The nanobody covers a patch of a DUF302 domain-containing protein from Pseudomonadota that consists of a beta strand, the loops at either end of it and a neighboring loop from later in the chain. This surface offers exposed backbone, a few nonpolar side chains and several acidic ones.

Target sequence: MQRFLTILTAFLFLSGAAQALEPREGWVIHDTDKGFDALVEAVREAVKTAPIAIVTQASASDGARGQGITIPGNRIFGLYRNDYARRMLAASVAAGIEAPIRLYVTEDSDGTATLSYKTPTAVFTPYFDEGGDDLRALASELDDVFKTVAETAIAE

Starting nanobody: QVQLQESGGGLVQAGGSLTLSCAVSGLTFSTRRMGWFRQAPGKEREFVAAIKRSGDYTYYTDSVKGRFTISRDNAKNTVFLQMNSLKPEDTAVYYCAATGIISSNDPSSRRGYDYWGQGTQVTVSS

The two are predicted to dock like this:
Amino acid sequence: MQRFLTILTAFLFLSGAAQALEPREGWVIHDTDKGFDALVEAVREAVKTAPIAIVTQASASDGARGQGITIPGNRIFGLYRNDYARRMLAASVAAGIEAPIRLYVTEDSDGTATLSYKTPTAVFTPYFDEGGDDLRALASELDDVFKTVAETAIAE
Amino acid sequence: QVQLQESGGGLVQAGGSLTLSCAVSGLTFSTRRMGWFRQAPGKEREFVAAIKRSGDYTYYTDSVKGRFTISRDNAKNTVFLQMNSLKPEDTAVYYCAATGIISSNDPSSRRGYDYWGQGTQVTVSS
């Protein structure tokens, strides 16, 4: 009896927080018609044809499931390519803390999923004073790479 | 260059029907959530209906459920609002809206829509 009530309470609290994606400056947010697992797989497929790779992943929902706790789907993908990283570091060593830049997949309450990310320009903005035009140019190029990956992943 | 052009508004008797259309150009229509909002004189613009890109997920404000149907034709870059059983309180300017790059996961939030049409007047007489 108490185990059931505890699980229900935890689910309601976490579910509410995971669903709140308000518009934010520097973010791209695509609510899709895909379910969570389908959108995760669509991101993996989209990256295969992109000039960038997935090098990190983390999933709060997979971690929770391994502990017997259910929360809405949640996954990040870190995107990286070594020559992009070397250009970034040549312009600003401090900007290196931001790599790999991430794509974010979240499950919505209606059974669909959302793909979101902070644009590379938004991510690198705090470093533009030291990184100069070289960092701005890299950020702009990466904006286009992320835009293409995202649009491919959300397409039918 | 993004353009949303509503049509199909007019004067109709209570209990009647109208179909609104919105033709969209200058953006990739098939990737956008589309919405209809309305504004009566002296009131704030309010959410009416939304439809996600595939057409399979639709959302309605409570006062229009069962009477209004939103649909889309991605081949024609057009979204529609079929309005049945019209009431005098449905009288408003109806606006078509499309999501942009910065949006939200709440189909009813005006903040998630970057592109808006000029509106079409719907007047429902007693």

Every structure and outcome here comes from computer prediction, and none has been measured in an assay. Residues are numbered sequentially along each chain, not by an antibody scheme. Each variant is built on the current lead, the best design so far, and compared with it. Replacements are always in the binder, whose binding loops are CDR1, CDR2 and CDR3.

## Variant 1: position 57

In CDR2, p.Tyr57Gln removes a ring that rests against target Asp33 and Thr112. Our calculations indicate that it disfavors complex formation. No reliable binding geometry emerges, but flexible, polar glutamine is probably a poor substitute for a flat packing surface.

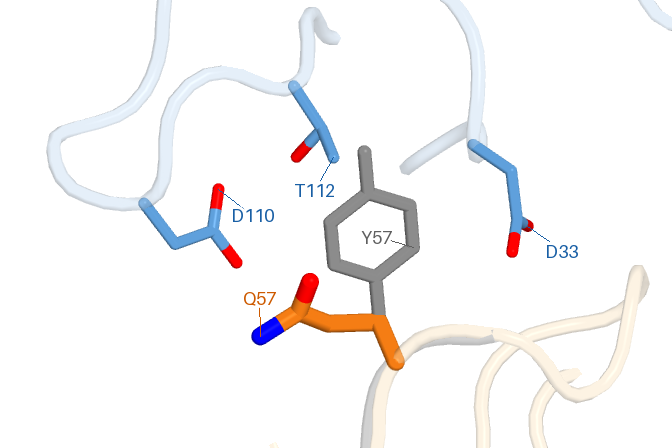
Overlay of p.Tyr57Gln on the earlier pose, with the old side chain gray, the new one orange and target Asp33, Asp110 and Thr112 blue. Each close-up shows one of several predicted models, with close polar atoms joined by dashes; only those that persist from model to model count as bonds in the text.

## Variant 2: positions 53, 54 and 105

Next comes p.Arg53His + p.Ser54Asp + p.Asn105Ser. In CDR2, Arg53 touches target Asp31, Asp33 and Ile154, and Ser54 hydrogen-bonds to Asp33. In CDR3, Asn105 bonds to target Leu21 and Asp108. For this trio, the predicted binding verdict is unfavorable. The new contacts are uncertain, though aspartate may repel Asp33 and serine may fall short of Asp108.

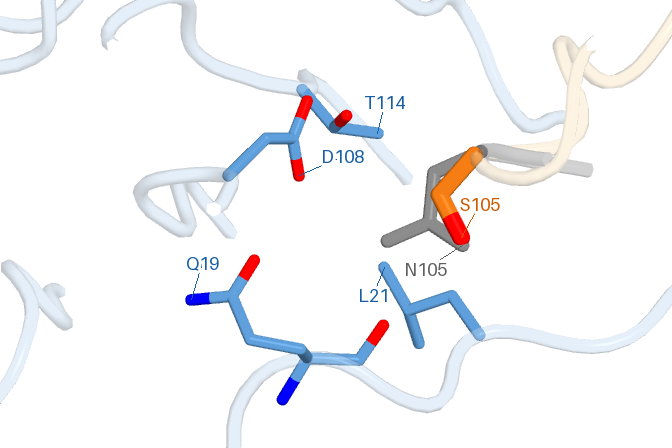
Overlay of p.Asn105Ser on the earlier pose, with target Gln19, Leu21, Asp108 and Thr114.

## Variant 3: positions 103 and 111

Both parts of p.Ser103Thr + p.Arg111Lys lie in CDR3. Ser103 hydrogen-bonds to the backbone of target Ile29, while Arg111 forms a salt bridge with target Glu22 and touches Pro23. Taken together, the replacements are predicted to tighten binding, and this variant becomes the current lead.

Thr103 pairs backbone to backbone with Ile29 and packs against it. Lys111 keeps the Pro23 contact without the salt bridge, and binder Ser104 gains a hydrogen bond to Glu22. Threonine's preference for extended backbone may help the strand pairing, although neither replacement is tested separately.

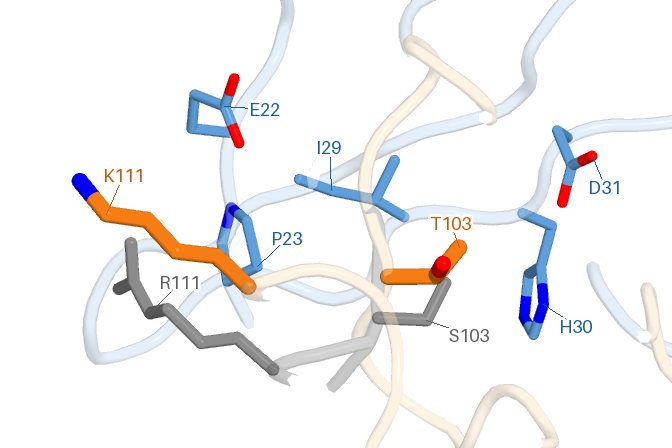
The replacements p.Ser103Thr + p.Arg111Lys beside target Glu22, Pro23 and Ile29.

## Variant 4: position 54

With p.Ser54Asn, an amide replaces the small hydroxyl bonded to target Asp33. If this change is made, binding is expected to be much poorer. The model cannot place the binder with confidence, perhaps because asparagine cannot reproduce serine's short-range hydrogen bond.

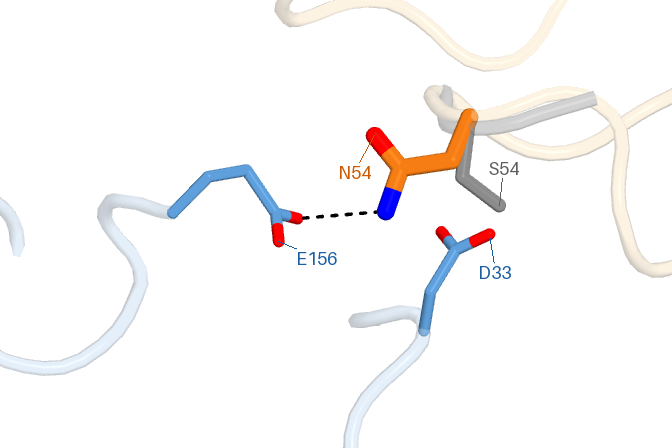
The replacement p.Ser54Asn near target Asp33 and Glu156.

## Variant 5: position 109

In CDR3, p.Ser109Asp alters a serine that hydrogen-bonds to target Glu22 in the current lead. The calculations indicate that it strongly disfavors the complex. There is no dependable structure to inspect, but repulsion between the new carboxylate and Glu22 is a plausible cause.

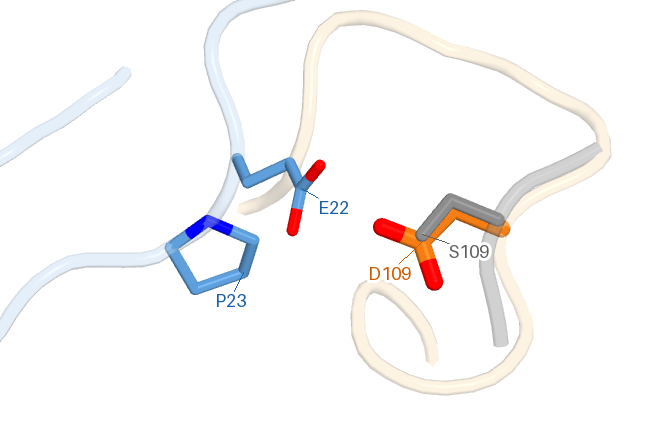
The replacement p.Ser109Asp near target Glu22 and Pro23.

## Variant 6: positions 33 and 59

The pair p.Arg33Ile + p.Tyr59Ser changes CDR1's salt bridge to target Asp31 and a CDR2 tyrosine that hydrogen-bonds to and leans on target Asp110. Here the computed verdict is strongly unfavorable. The binder's placement is unresolved, possibly because two acidic groups lose their partners at once.

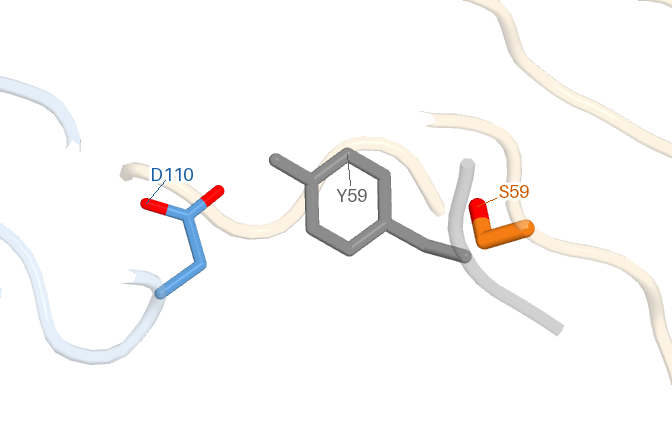
The replacement p.Tyr59Ser beside target Asp110.

## Variant 7: positions 102 and 109

In p.Ile102Leu + p.Ser109Val, the outgoing CDR3 residues touch target Pro23 and Glu22, respectively. Taken as a whole, this variant is predicted to bind far less tightly than the current lead. Its contacts cannot be read reliably. Altered side-chain branching might reshape CDR3, but either replacement could be responsible.

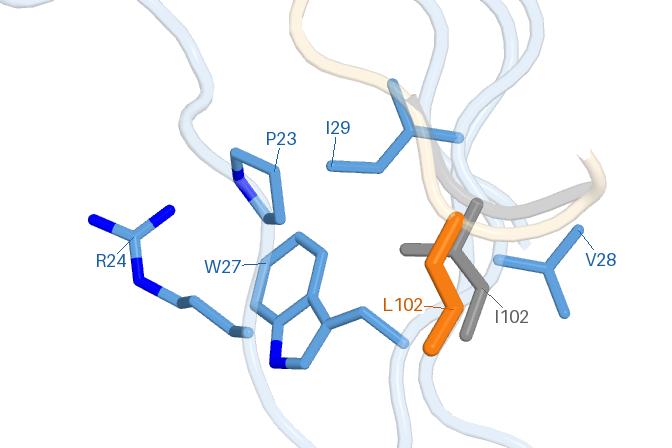
The replacement p.Ile102Leu near target Pro23, Trp27 and Val28.

## Variant 8: position 59

The single replacement p.Tyr59Met exchanges the ring and hydroxyl that meet target Asp110 for a flexible, nonpolar chain. If it is made, predicted binding is much poorer. No convincing complex results, which suggests that the hydrogen bond, the ring or both matter here.

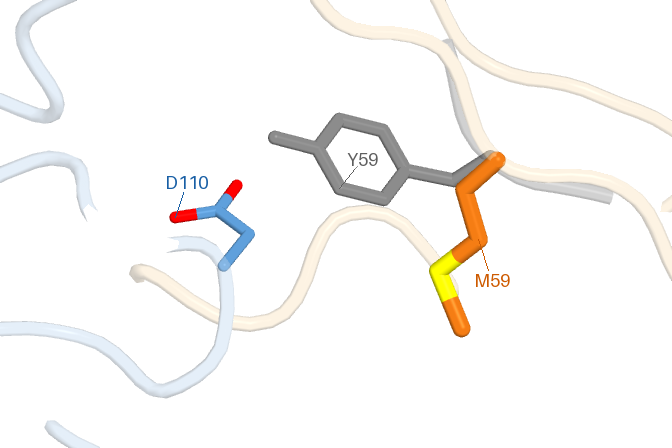
The replacement p.Tyr59Met beside target Asp110.

## Variant 9: position 54

With p.Ser54Tyr, a large aromatic residue replaces the serine bonded to target Asp33. Our calculations indicate that this disfavors binding, though less severely than asparagine does. The geometry is again uncertain. Since tyrosine is the larger of the two, precise hydroxyl placement seems a better explanation than bulk alone.

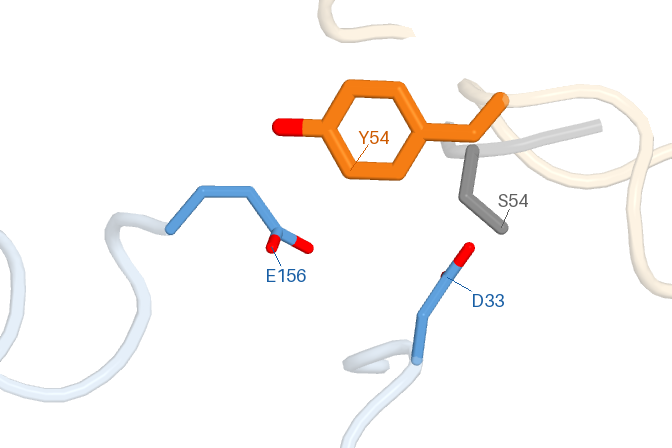
The replacement p.Ser54Tyr near target Asp33 and Glu156.

## Variant 10: positions 103, 106 and 109

Three CDR3 residues change in p.Thr103Gln + p.Asp106Met + p.Ser109Tyr. Thr103 pairs with target Ile29, Asp106 sits near the like-charged target Glu22, and Ser109 bonds to that glutamate. The modelled verdict is strongly unfavorable. No trustworthy pose is found, and any relief of repulsion is presumably outweighed by disturbance to the loop.

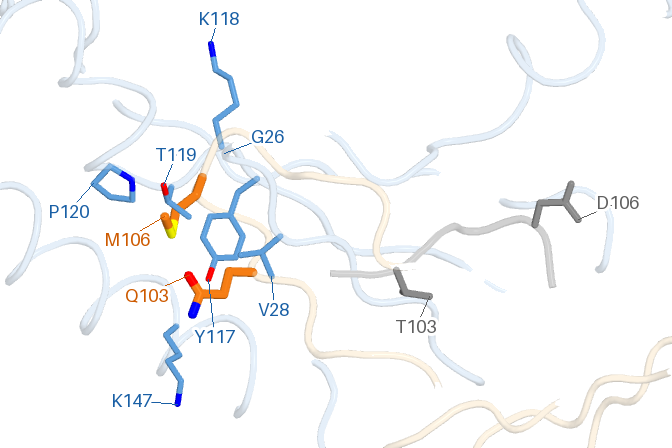
Overlay of p.Thr103Gln + p.Asp106Met on the earlier pose, with target residues including Gly26, Val28 and Tyr117.

## Variant 11: positions 57, 102 and 109

The set p.Tyr57Phe + p.Ile102Thr + p.Ser109Gly alters the ring on target Asp33 and Thr112, the isoleucine on Pro23 and the serine bonded to Glu22. Taken together, these are predicted to tighten binding, and all three pass into the current lead.

Phe57 keeps the ring's contacts, while Thr102 touches target Val28 and hydrogen-bonds to the Ile29 backbone. Gly109 has no persistent partner, and binder Ser104 loses its bond to Glu22. The added grip on the strand may outweigh those losses, though no single replacement can be credited.

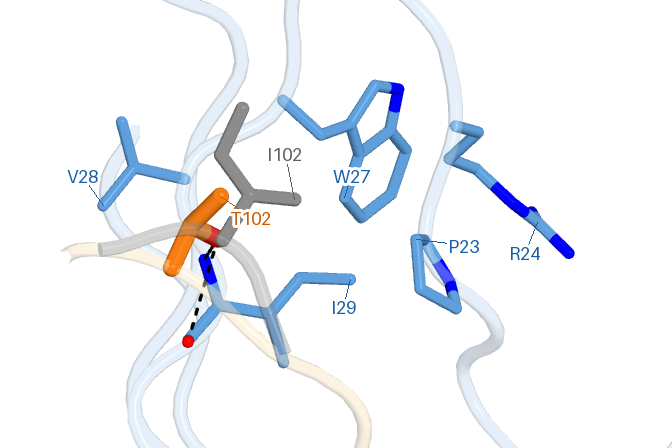
The replacement p.Ile102Thr near target Pro23, Val28 and Ile29.

## Variant 12: position 52

In CDR2, p.Lys52Asp reverses the charge of a residue that forms salt bridges with target Asp31 and Asp110 and hydrogen bonds with Thr112 and the Thr32 backbone. If it is made, binding is expected to be far poorer. The model settles on no clear arrangement, probably because an acid now faces the acids that lysine bridges.

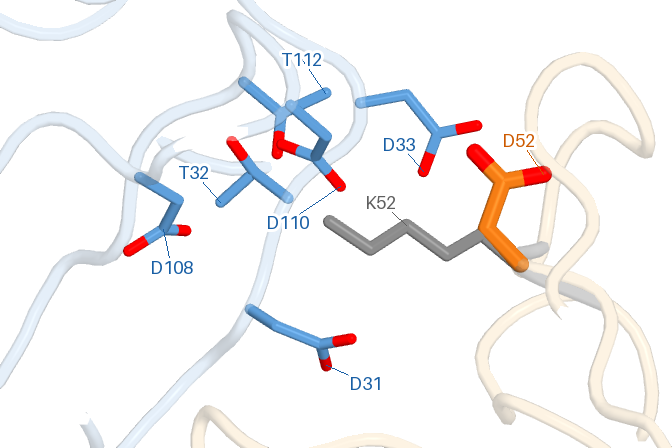
Overlay of p.Lys52Asp on the earlier pose, with target Asp31, Thr32, Asp110 and Thr112.

## Variant 13: positions 54, 59 and 106

In p.Ser54Asp + p.Tyr59Phe + p.Asp106Ser, the first two outgoing residues hydrogen-bond to target Asp33 and Asp110, and the third lies near Glu22. The calculations indicate that the combination strongly disfavors complex formation. New contacts cannot be assigned, but losing hydroxyls that serve target carboxylates, while adding an acid beside Asp33, could explain it.

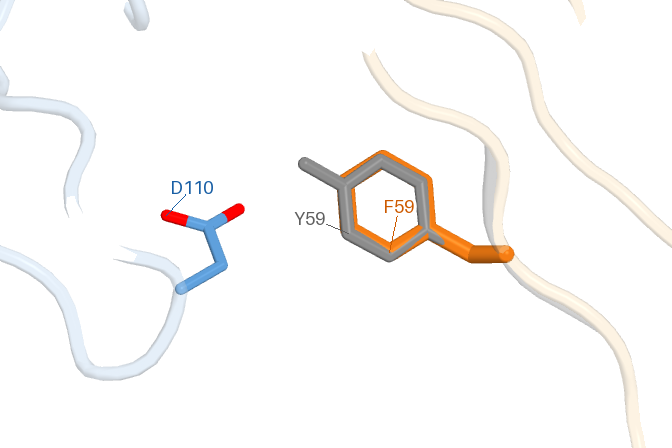
Overlay of p.Tyr59Phe on the earlier pose, with target Asp110.

## Variant 14: position 56

The replacement p.Asp56Val affects a CDR2 residue with no lasting target contact. Its predicted binding verdict is favorable, and it joins the current lead. Valine has no steady partner either, so contacts do not explain the gain. Removing negative charge from a loop facing an acidic surface may help.

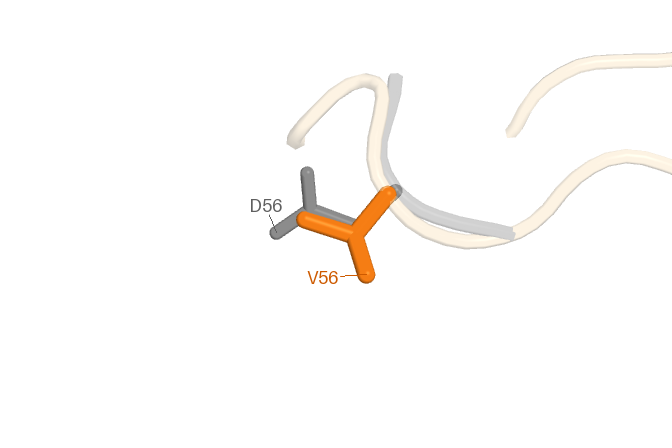
The replacement p.Asp56Val, with no target residue close enough to draw.

## Variant 15: position 53

With p.Arg53Tyr, a ring replaces an arginine that now hydrogen-bonds to the backbones of target Asp31 and Ile154. Taken alone, this change is predicted to weaken binding greatly.

Tyrosine keeps a bond to Ile154 and lies against target Thr32, Asp33 and Glu156, but the Asp31 bond disappears, as does the contact of binder Asn105 with target Thr114. Extra packing apparently cannot make up for arginine's charge and hydrogen bonding.

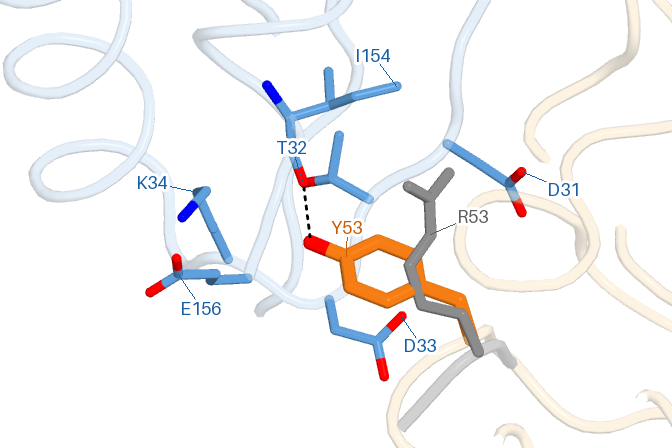
The replacement p.Arg53Tyr among target Asp31, Asp33, Ile154 and Glu156.

## Variant 16: positions 33, 52 and 53

The set p.Arg33Val + p.Lys52Gly + p.Arg53Pro replaces three basic residues that all engage target Asp31. If it is made, computed binding is much poorer. No credible docking remains. Lost charge complementarity is a likely reason, and glycine and proline may also distort CDR2.

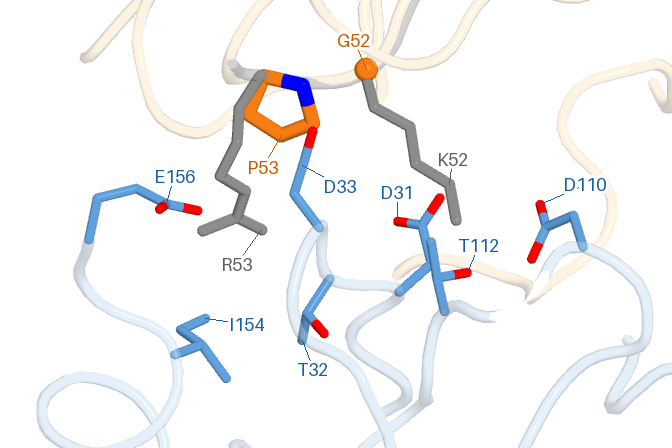
Overlay of p.Lys52Gly + p.Arg53Pro on the earlier pose, with target Asp31, Asp33, Asp110 and Ile154.

## Variant 17: positions 33, 55 and 102

Before p.Arg33Tyr + p.Gly55Asp + p.Thr102Ser, binder Arg33 pairs with target Asp31, Gly55 in CDR2 has no regular partner, and Thr102 meets target Val28 and Ile29. Our calculations indicate that the set strongly disfavors binding. The complex is poorly defined, but losing a positive charge and adding a negative one probably suits this acidic patch badly.

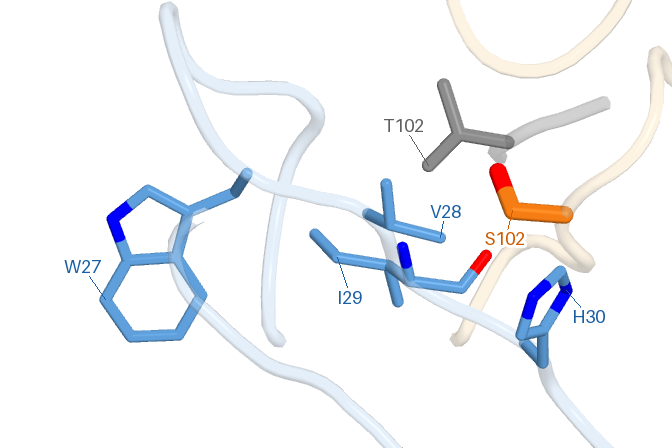
Overlay of p.Thr102Ser on the earlier pose, with target Trp27, Val28, Ile29 and His30.

## Variant 18: position 102

On its own, p.Thr102Ser trims a methyl group from the residue touching target Val28 and bonding to the Ile29 backbone. The predicted verdict is favorable, making this the current lead. Serine keeps both interactions, so the contacts leave the gain unexplained. The result suggests that the previous variant suffers from its changes at position 33, 55 or both.

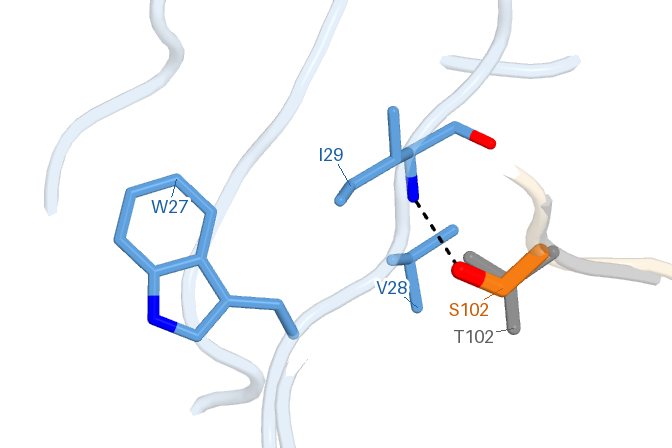
The replacement p.Thr102Ser beside target Trp27, Val28 and Ile29.

## The resulting design

Variant 18 is the best overall. It carries p.Asp56Val + p.Tyr57Phe + p.Ile102Ser + p.Ser103Thr + p.Ser109Gly + p.Arg111Lys and is predicted to bind far better than the starting nanobody, with a confidently modelled interface.

Final sequence: QVQLQESGGGLVQAGGSLTLSCAVSGLTFSTRRMGWFRQAPGKEREFVAAIKRSGVFTYYTDSVKGRFTISRDNAKNTVFLQMNSLKPEDTAVYYCAATGISTSNDPSGRKGYDYWGQGTQVTVSS

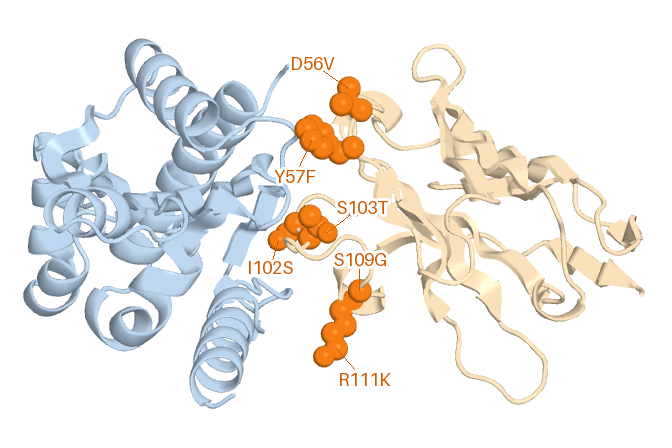
The final complex, with the target pale blue, the binder pale orange and side chains that differ from the start as orange spheres.

The predictions favor a binder that meets this target's acids with positive charges and hydrogen-bond donors. Binder Arg33 and Lys52 pair with target Asp31, Lys52 also reaches Asp110, and arginine is much preferred to tyrosine at position 53. Serine at 54 suits target Asp33, tyrosine at 59 suits Asp110, and position 57 appears to need an aromatic ring but no hydroxyl.

In CDR3, the favored design lays small hydroxyl-bearing residues at 102 and 103 along the target strand at Val28 and Ile29. Binder Asn105 bonds to target Leu21 and Asp108, and Lys111 rests on target Pro23, with a salt bridge to Glu22 in the final model. Of these CDR3 choices, only serine at 102 is tested alone.

The predictions argue against acidic residues at binder positions 52, 56 and 109, against replacing Ser54 or Tyr59, and against stripping the basic cluster that faces target Asp31.